The binder covered a largely helical surface of the transcription antitermination factor NusB from a Clostridiales bacterium, where aromatic and aliphatic side chains lay among polar ones. It was an 83-residue minibinder that met this surface chiefly with a strand and a helix. All structures and effects on binding described here were predicted by computation, and none was measured.

Target sequence: MRSAAREVVFKYIFSRNFNGEDPALYRSLCEEFKLKGDSKIFADKLLKTVISHNDEILKEIESLVVGYKLDRIYNADRCLLVMAIAELKYMDTPVAVVIDEAVVLAGTYSTDKSVDFVNGVLAKYAADLKCTK

Starting binder sequence: SRLFDLELIARPADDLSKEVGRVSLPLSVKVEDDGDDEDTVSAKLQKKVDSVVKDMLNDLKYRTGLDDFAIDKEVVETKSVDN

Backbone model:
Amino acid sequence: MRSAAREVVFKYIFSRNFNGEDPALYRSLCEEFKLKGDSKIFADKLLKTVISHNDEILKEIESLVVGYKLDRIYNADRCLLVMAIAELKYMDTPVAVVIDEAVVLAGTYSTDKSVDFVNGVLAKYAADLKCTK
Amino acid sequence: SRLFDLELIARPADDLSKEVGRVSLPLSVKVEDDGDDEDTVSAKLQKKVDSVVKDMLNDLKYRTGLDDFAIDKEVVETKSVDN
């Protein structure tokens, strides 16, 4: 399953706030979580997608969270949202899977409030994405 | 670079039996080509740990309404320790 790959990518992009870009760190995380074959390919693609579209996705998050919310979004939650939206927008993962995986990570790495927040933002994003046809 | 795993556990200062926050993330410290000594590496690492603690405390203060926390810190280098 790709849950470990998402966990690696999340830990890496969250750590970027404190470490900057560090490919050796990413490789170390992949080894720690024993990502091999398809799981490693998925992690690499997800990370590339996040890095390539980070600023675009942050703008989309700003439009979804009315008011002064981007500065008030906890860094872990913001990283989860960026990763999940990157997967929703640019990869073939079903919406329910993306949201469920993001909620699990919020429960592990963030707070109970984060679980509800991440779920709500992603549900709204997915609904808006279908409406922009 | 030298790699570390950081774990932080936060408890309300007035209730050490309760965990209100946990952060687990990797840290990397760039080492100069000449080789930084252990004191320099330790100082660079401490600066990053302090940054993570500050980020955690800002979130916890906002989410819980509390002002004071006890923070337990554990930092372990991710390379094997040779005998």

The binder's second strand ran across target K11, F14, S15, F18 and N19, while its helix stretched from target F18 toward R72, Y74 and T111. Each mutant was built from, and compared with, the best design so far, called the working design. Mutated positions always refer to the binder.

## Mutant 1

The mutations were L to F at position 3, D to E at 36, D to N at 55 and E to K at 74. Binder L3 had touched target L25, and D55 had lain against target F18 while hydrogen bonding to N75; the other two had no lasting contacts. The mutant ranked about level and was not kept. Binder F3 additionally reached target A24 and S28, while N55 lost the hydrogen bond, so a gain and a loss may have cancelled.

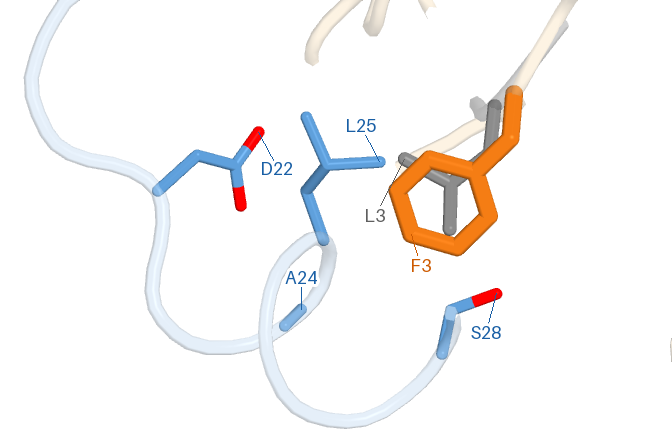
L to F at position 3 near target A24, L25 and S28, with the old side chain gray, the new one orange and target residues blue. These views use one predicted model apiece and draw its polar contacts as dashes; the text counts only contacts that most of the models share.

## Mutant 2

S to A at position 51, which had grazed target F18, accompanied R to Y at 63. Binder R63 had rested on target Y74 and T111, formed a salt bridge with D77 and hydrogen bonded to T111 and S114. Predicted binding was essentially unchanged, and the working design stayed. Binder A51 settled against target F18, while Y63 touched target Y74 and made a backbone hydrogen bond with K113. The arginine's polar network was apparently replaceable.

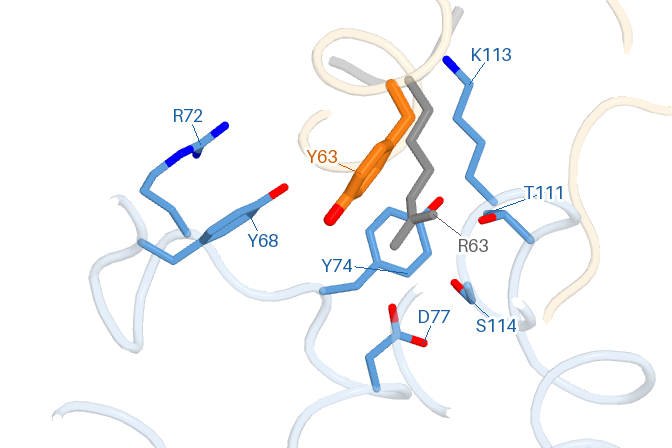
R to Y at position 63 near target Y74, D77, T111 and K113.

## Mutant 3

This mutant combined S to Y at position 1, P to D at 26, K to R at 48 and Y to R at 62. Binder P26 had nestled among target K11, S15, L25 and L29, its backbone hydrogen bonded to N19. Binder S1 had skimmed target D22, K48 had bonded to target N19, and Y62 had leaned on target R72. It ranked far worse and had no reliable binding mode. Placing a carboxylate beside the target's leucines was one plausible cause.

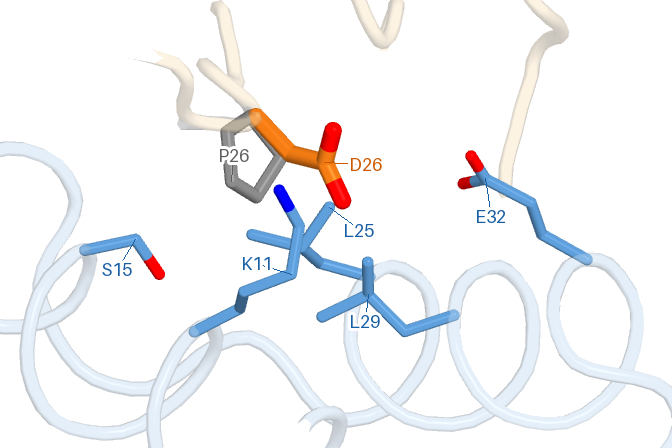
P to D at position 26, overlaid on the working design's pose near target K11, S15, L25 and L29.

## Mutant 4

The mutations were L to F at position 27, S to W at 51, D to M at 59 and R to Q at 63. Binder L27 and S51 had brushed target F18, D59 had touched target Y74, and R63 had held its polar network. The ranking hardly moved, and the mutant was set aside. Binder W51 met target F18, M59 covered target I73 and Y74, and Q63 hydrogen bonded to target T111 and K113. Added nonpolar contact may only have offset the lost salt bridge.

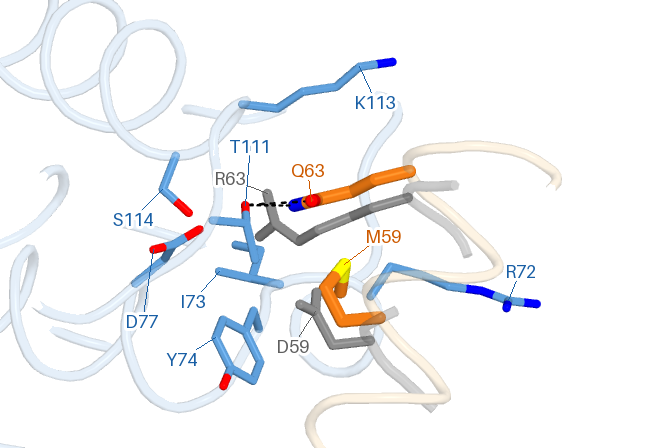
R to Q at position 63 and D to M at 59 near target I73, Y74, T111 and K113.

## Mutant 5

R to Y at position 22, which had just reached target Y109, was paired with P to A at 26, beside target L25 and L29. The pair was predicted to diminish binding greatly, and no dependable complex emerged. Alanine adds no charge, so losing proline's shape and rigid backbone might have sufficed, although the mutation at 22 could equally have been responsible.

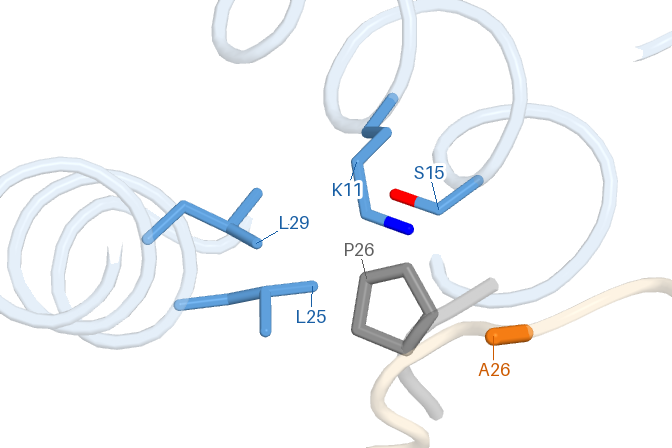
P to A at position 26, overlaid on the working design's pose near target K11, S15, L25 and L29.

## Mutant 6

Here L to V at position 3 altered a contact with target L25, and D to F at 55 altered contacts with target F18 and N75. The mutant ranked worse. Binder V3 still touched target L25, and F55 lay against target F18 and N75 without a hydrogen bond. Binder R63 also lost its bonds to target T111 and S114. Since N55 had been tolerated without bonding, the ring's bulk or the shorter valine seemed likelier causes.

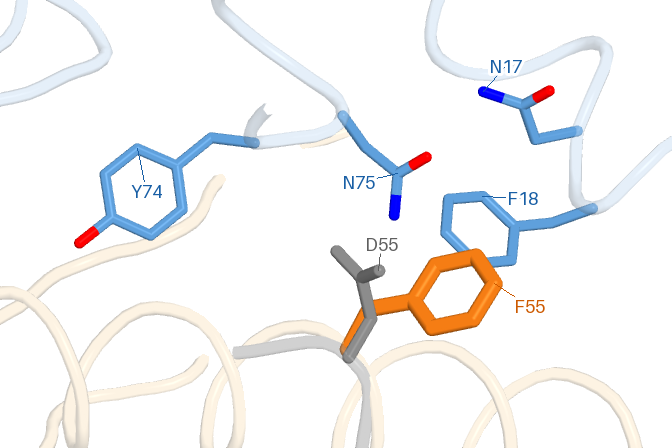
D to F at position 55 near target F18, Y74 and N75.

## Mutant 7

P to E at position 26, next to the target's leucines, came with S to D at 28, which had hydrogen bonded to target N19 and D22. The result ranked far worse, with no credible placement on the target. Besides removing the proline, these mutations would have put an acid next to target D22, where repulsion was likely.

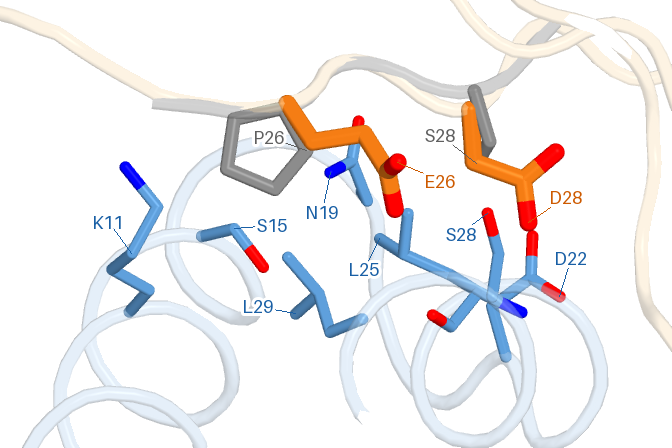
P to E at position 26 and S to D at 28, overlaid on the working design's pose near target N19, D22, L25 and L29.

## Mutant 8

K to R at position 48 changed a hydrogen bond partner of target N19, and R to V at 63 removed the side chain spanning target Y74, D77 and T111. These mutations were predicted to diminish binding, and the pose became uncertain. Tyrosine and glutamine had been tolerated at 63, so the short, branched valine, which suits helices poorly, or the bulkier group at 48 may have been responsible.

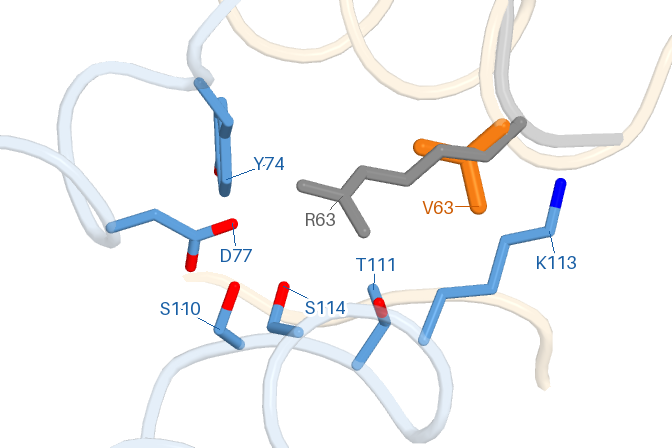
R to V at position 63, overlaid on the working design's pose near target Y74, D77 and T111.

## Mutant 9

The mutations were L to H at position 3, beside target L25, and D to L at 55, beside target F18 and N75. The mutant ranked much like the working design, which was retained. Binder H3 touched target A24 and L25 and hydrogen bonded to S28, while binder L55 fitted against target F18 and N75. Position 55 evidently did not require a charge.

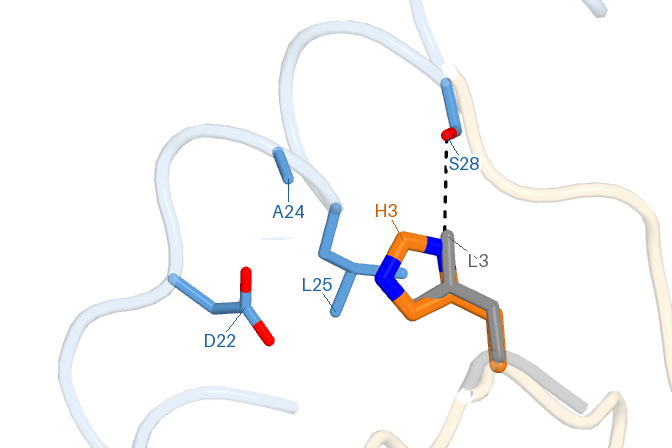
L to H at position 3 near target A24, L25 and S28.

## Mutant 10

E to T at position 7, which had no persistent target contact, accompanied Y to F at 62, which had rested on target R72. No real change in binding was predicted, and neither mutation was kept. Binder T7 stayed clear of the target, and F62 only grazed target Y68. Binder R63 again lost its hydrogen bonds to target T111 and S114, suggesting that their loss alone had not explained mutant 6.

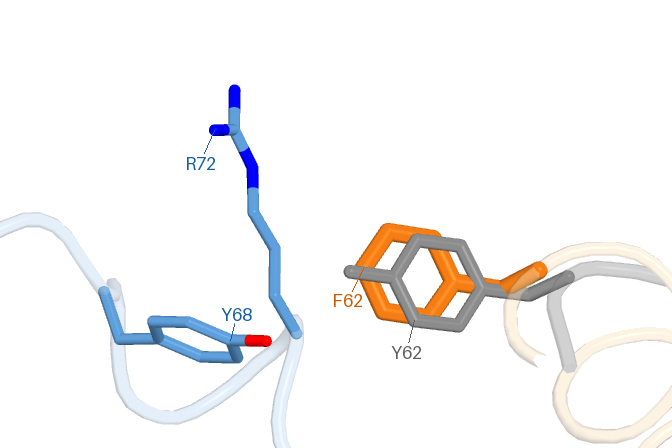
Y to F at position 62 near target Y68 and R72.

## Mutant 11

L to M at position 25 replaced a contact with target F14 and F18, and D to E at 59 lengthened the acid beside target Y74. The ranking was about the same, so the working design stood. Binder M25 retained both aromatic contacts and added target S15, while E59 hydrogen bonded to target N75 and the backbone of A76. The binder shifted, however, and its P26 lost the bond to target N19, perhaps cancelling those gains.

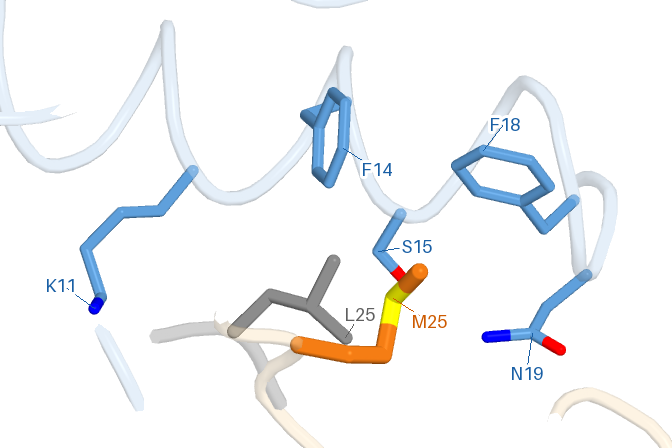
L to M at position 25 near target F14, S15 and F18.

## Mutant 12

The binder helix received K to I at position 48, D to M at 55, D to F at 59 and R to N at 63. The old residues had contacted a stretch of the target including N19, F18, N75, Y74 and T111. This mutant ranked far worse and could not be positioned reliably. Exchanging so many charges at once may have upset the helix's fit, but no single mutation could be blamed.

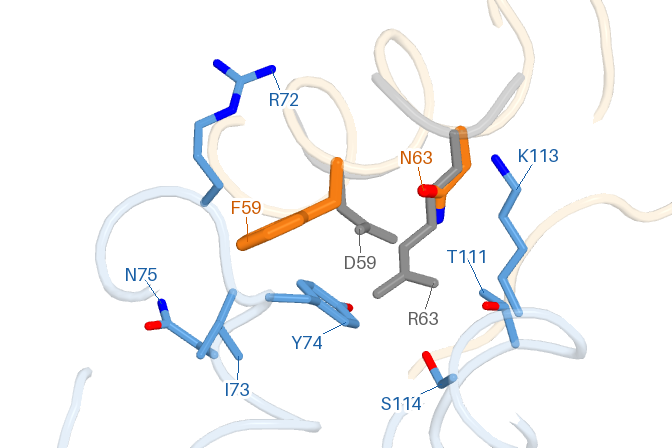
R to N at position 63 and D to F at 59, overlaid on the working design's pose near target Y74, N75 and T111.

## Mutant 13

P to I at position 26 was combined with K to P at 48, V to I at 52 and R to I at 63. These residues had touched the target's leucines, N19, F18 and Y74, respectively. Together the mutations were predicted to diminish binding sharply, leaving no trustworthy pose. Proline was removed from a snug site and introduced into a helix, where it breaks backbone hydrogen bonding; either could have been damaging.

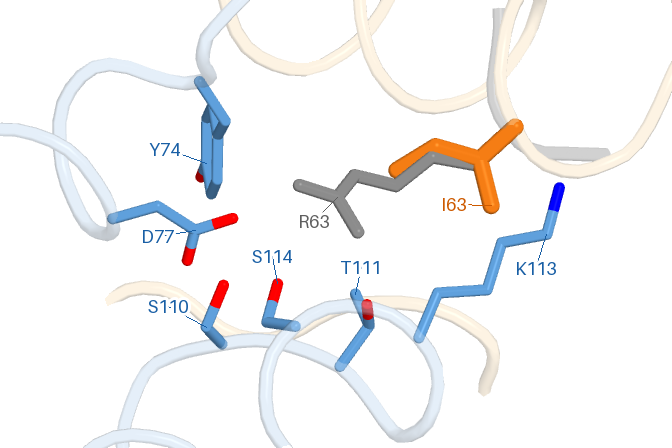
R to I at position 63, overlaid on the working design's pose near target Y74, D77 and T111.

## Mutant 14

The mutations were D to Y at position 5, R to A at 22, K to M at 30 and R to K at 63. Binder D5 had sat near the like-charged target E32, R22 had skimmed target Y109, and K30 and R63 had formed salt bridges with target D22 and D77. The mutant ranked far worse, and its binding mode was unresolved. Any relief of repulsion at 5 was apparently outweighed, possibly by the losses at 22 or 30.

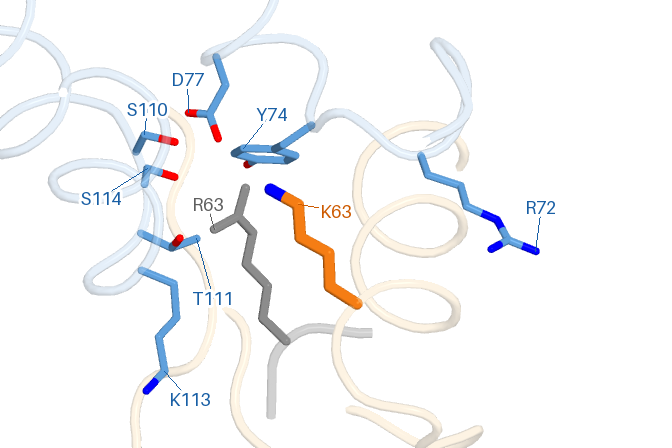
R to K at position 63 near target Y74, D77, T111 and S114.

## Mutant 15

This mutant carried L to F at position 3, S to I at 24, Y to F at 62 and R to H at 63. Binder L3 had touched target L25, S24 had made a backbone hydrogen bond with target K11, Y62 had met target R72, and R63 had bridged to target D77. It ranked far better and became the working design.

Binder F3 spread over target A24, L25 and S28, and I24 gained a nonpolar contact with target Y109. Binder F62 stayed on target R72, while H63 lay against target Y74 and hydrogen bonded to the backbone of R72. Both phenylalanines had appeared in neutral mutants, which pointed toward I24, H63 or the combination, though none was tested alone.

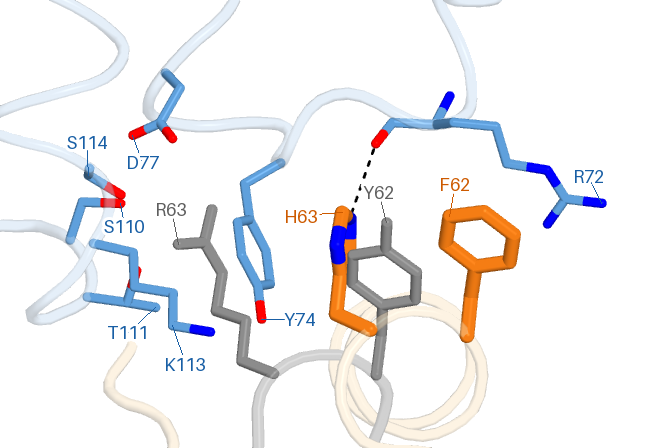
R to H at position 63 and Y to F at 62 near target R72 and Y74.

## Mutant 16

The new working design received R to M at position 22, V to I at 23, L to E at 25 and D to H at 59. Binder R22 had brushed target T108 and Y109, V23 had touched target F14, L25 had covered target F14, S15 and F18, and D59 had met target Y74. Predicted binding fell steeply, and no convincing complex formed. Methionine had been tolerated at 25, so a charged glutamate against the target's phenylalanines was a reasonable suspect.

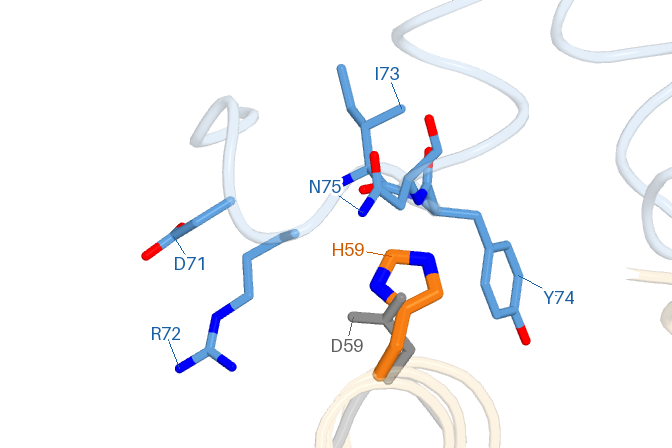
D to H at position 59, overlaid on the working design's pose near target R72, Y74 and N75.

## Mutant 17

V to A at position 23 trimmed a side chain touching target F14, and S to A at 51 changed one at the edge of target F18. The pair was predicted to boost binding and was carried forward. Binder A23 no longer made steady contact, and A51 still only grazed target F18. Binder R22, however, now lay against target Y109 and S110, and D55 drew against target N75. The smaller residue at 23 may have let its neighbor settle, while alanine at 51 may have steadied the helix.

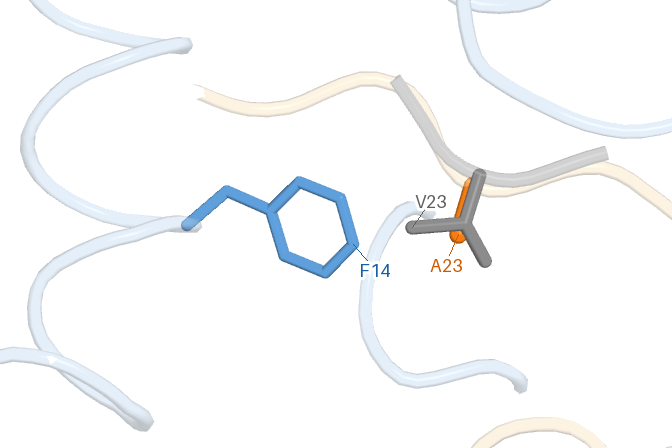
V to A at position 23 near target F14.

## Mutant 18

R to K at position 22 came with L to Y at 27. Binder R22 had been hydrogen bonding to the backbone of target G107, T108 and S110, whereas L27 had only skirted target F18 and N19. The mutant ranked far worse, without a well-defined pose. Lysine keeps the charge but lacks arginine's broad array of hydrogen bond donors. Phenylalanine had been tolerated at 27, making position 22 the likelier cause, though not a proven one.

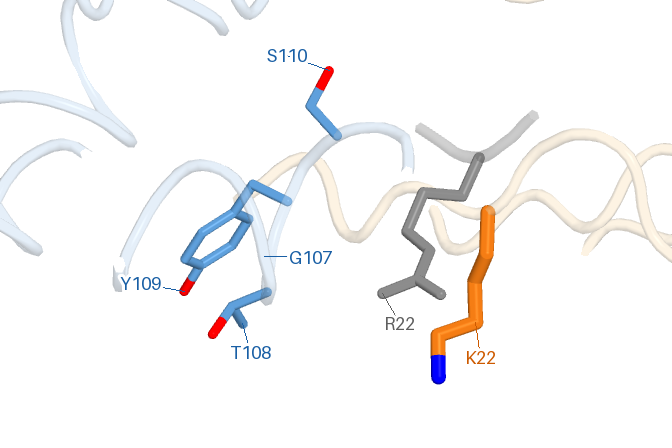
R to K at position 22, overlaid on the working design's pose near target G107, T108, Y109 and S110.

## Mutant 19

L to N at position 27, on the fringe of target F18 and N19, was joined by V to L at 52, which had rested on target F18. The mutations were predicted to diminish binding severely, and the binder's placement was uncertain. The slight contacts at 27 did not explain this. Asparagine may have weakened the binder's own packing, or leucine may have crowded target F18.

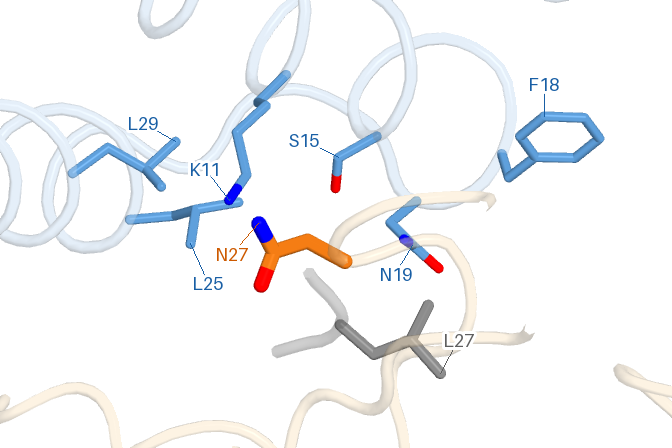
L to N at position 27, overlaid on the working design's pose near target S15, F18 and N19.

## What the predictions favored

Mutant 17 was the best design overall, ranking far better than the start with a confidently modelled interface. It carried L to F at position 3, V to A at 23, S to I at 24, S to A at 51, Y to F at 62 and R to H at 63.

Final binder sequence: SRFFDLELIARPADDLSKEVGRAILPLSVKVEDDGDDEDTVSAKLQKKVDAVVKDMLNDLKFHTGLDDFAIDKEVVETKSVDN

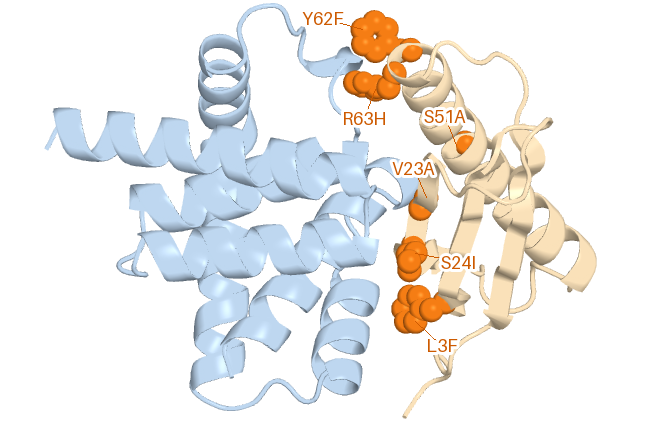
The final complex, with the target pale blue, the binder pale orange and side chains that differ from the start shown as orange spheres.

The predictions favored nonpolar cover for target F14 and F18, supplied by binder L25 and V52, and a proline at binder position 26 against target L25 and L29. Binder S28 and K48 provided hydrogen bonds to target N19. Near target Y109, the preferred arrangement was arginine at binder position 22 bonding to the target backbone, a small residue at 23 and isoleucine at 24. At target R72 and Y74, it was phenylalanine at binder position 62 and histidine at 63, with no need for a salt bridge to target D77. Binder positions 3, 51, 55 and 59 accepted several kinds of side chain.

The predictions argued against acids at binder positions 25, 26 and 28, proline within the helix, and branched aliphatic residues at 63. Every mutant that replaced binder R22, P26, K48 or V52 ranked worse or far worse. Because those replacements always came with other mutations, the case for keeping each residue rested on a recurring pattern rather than an isolated test.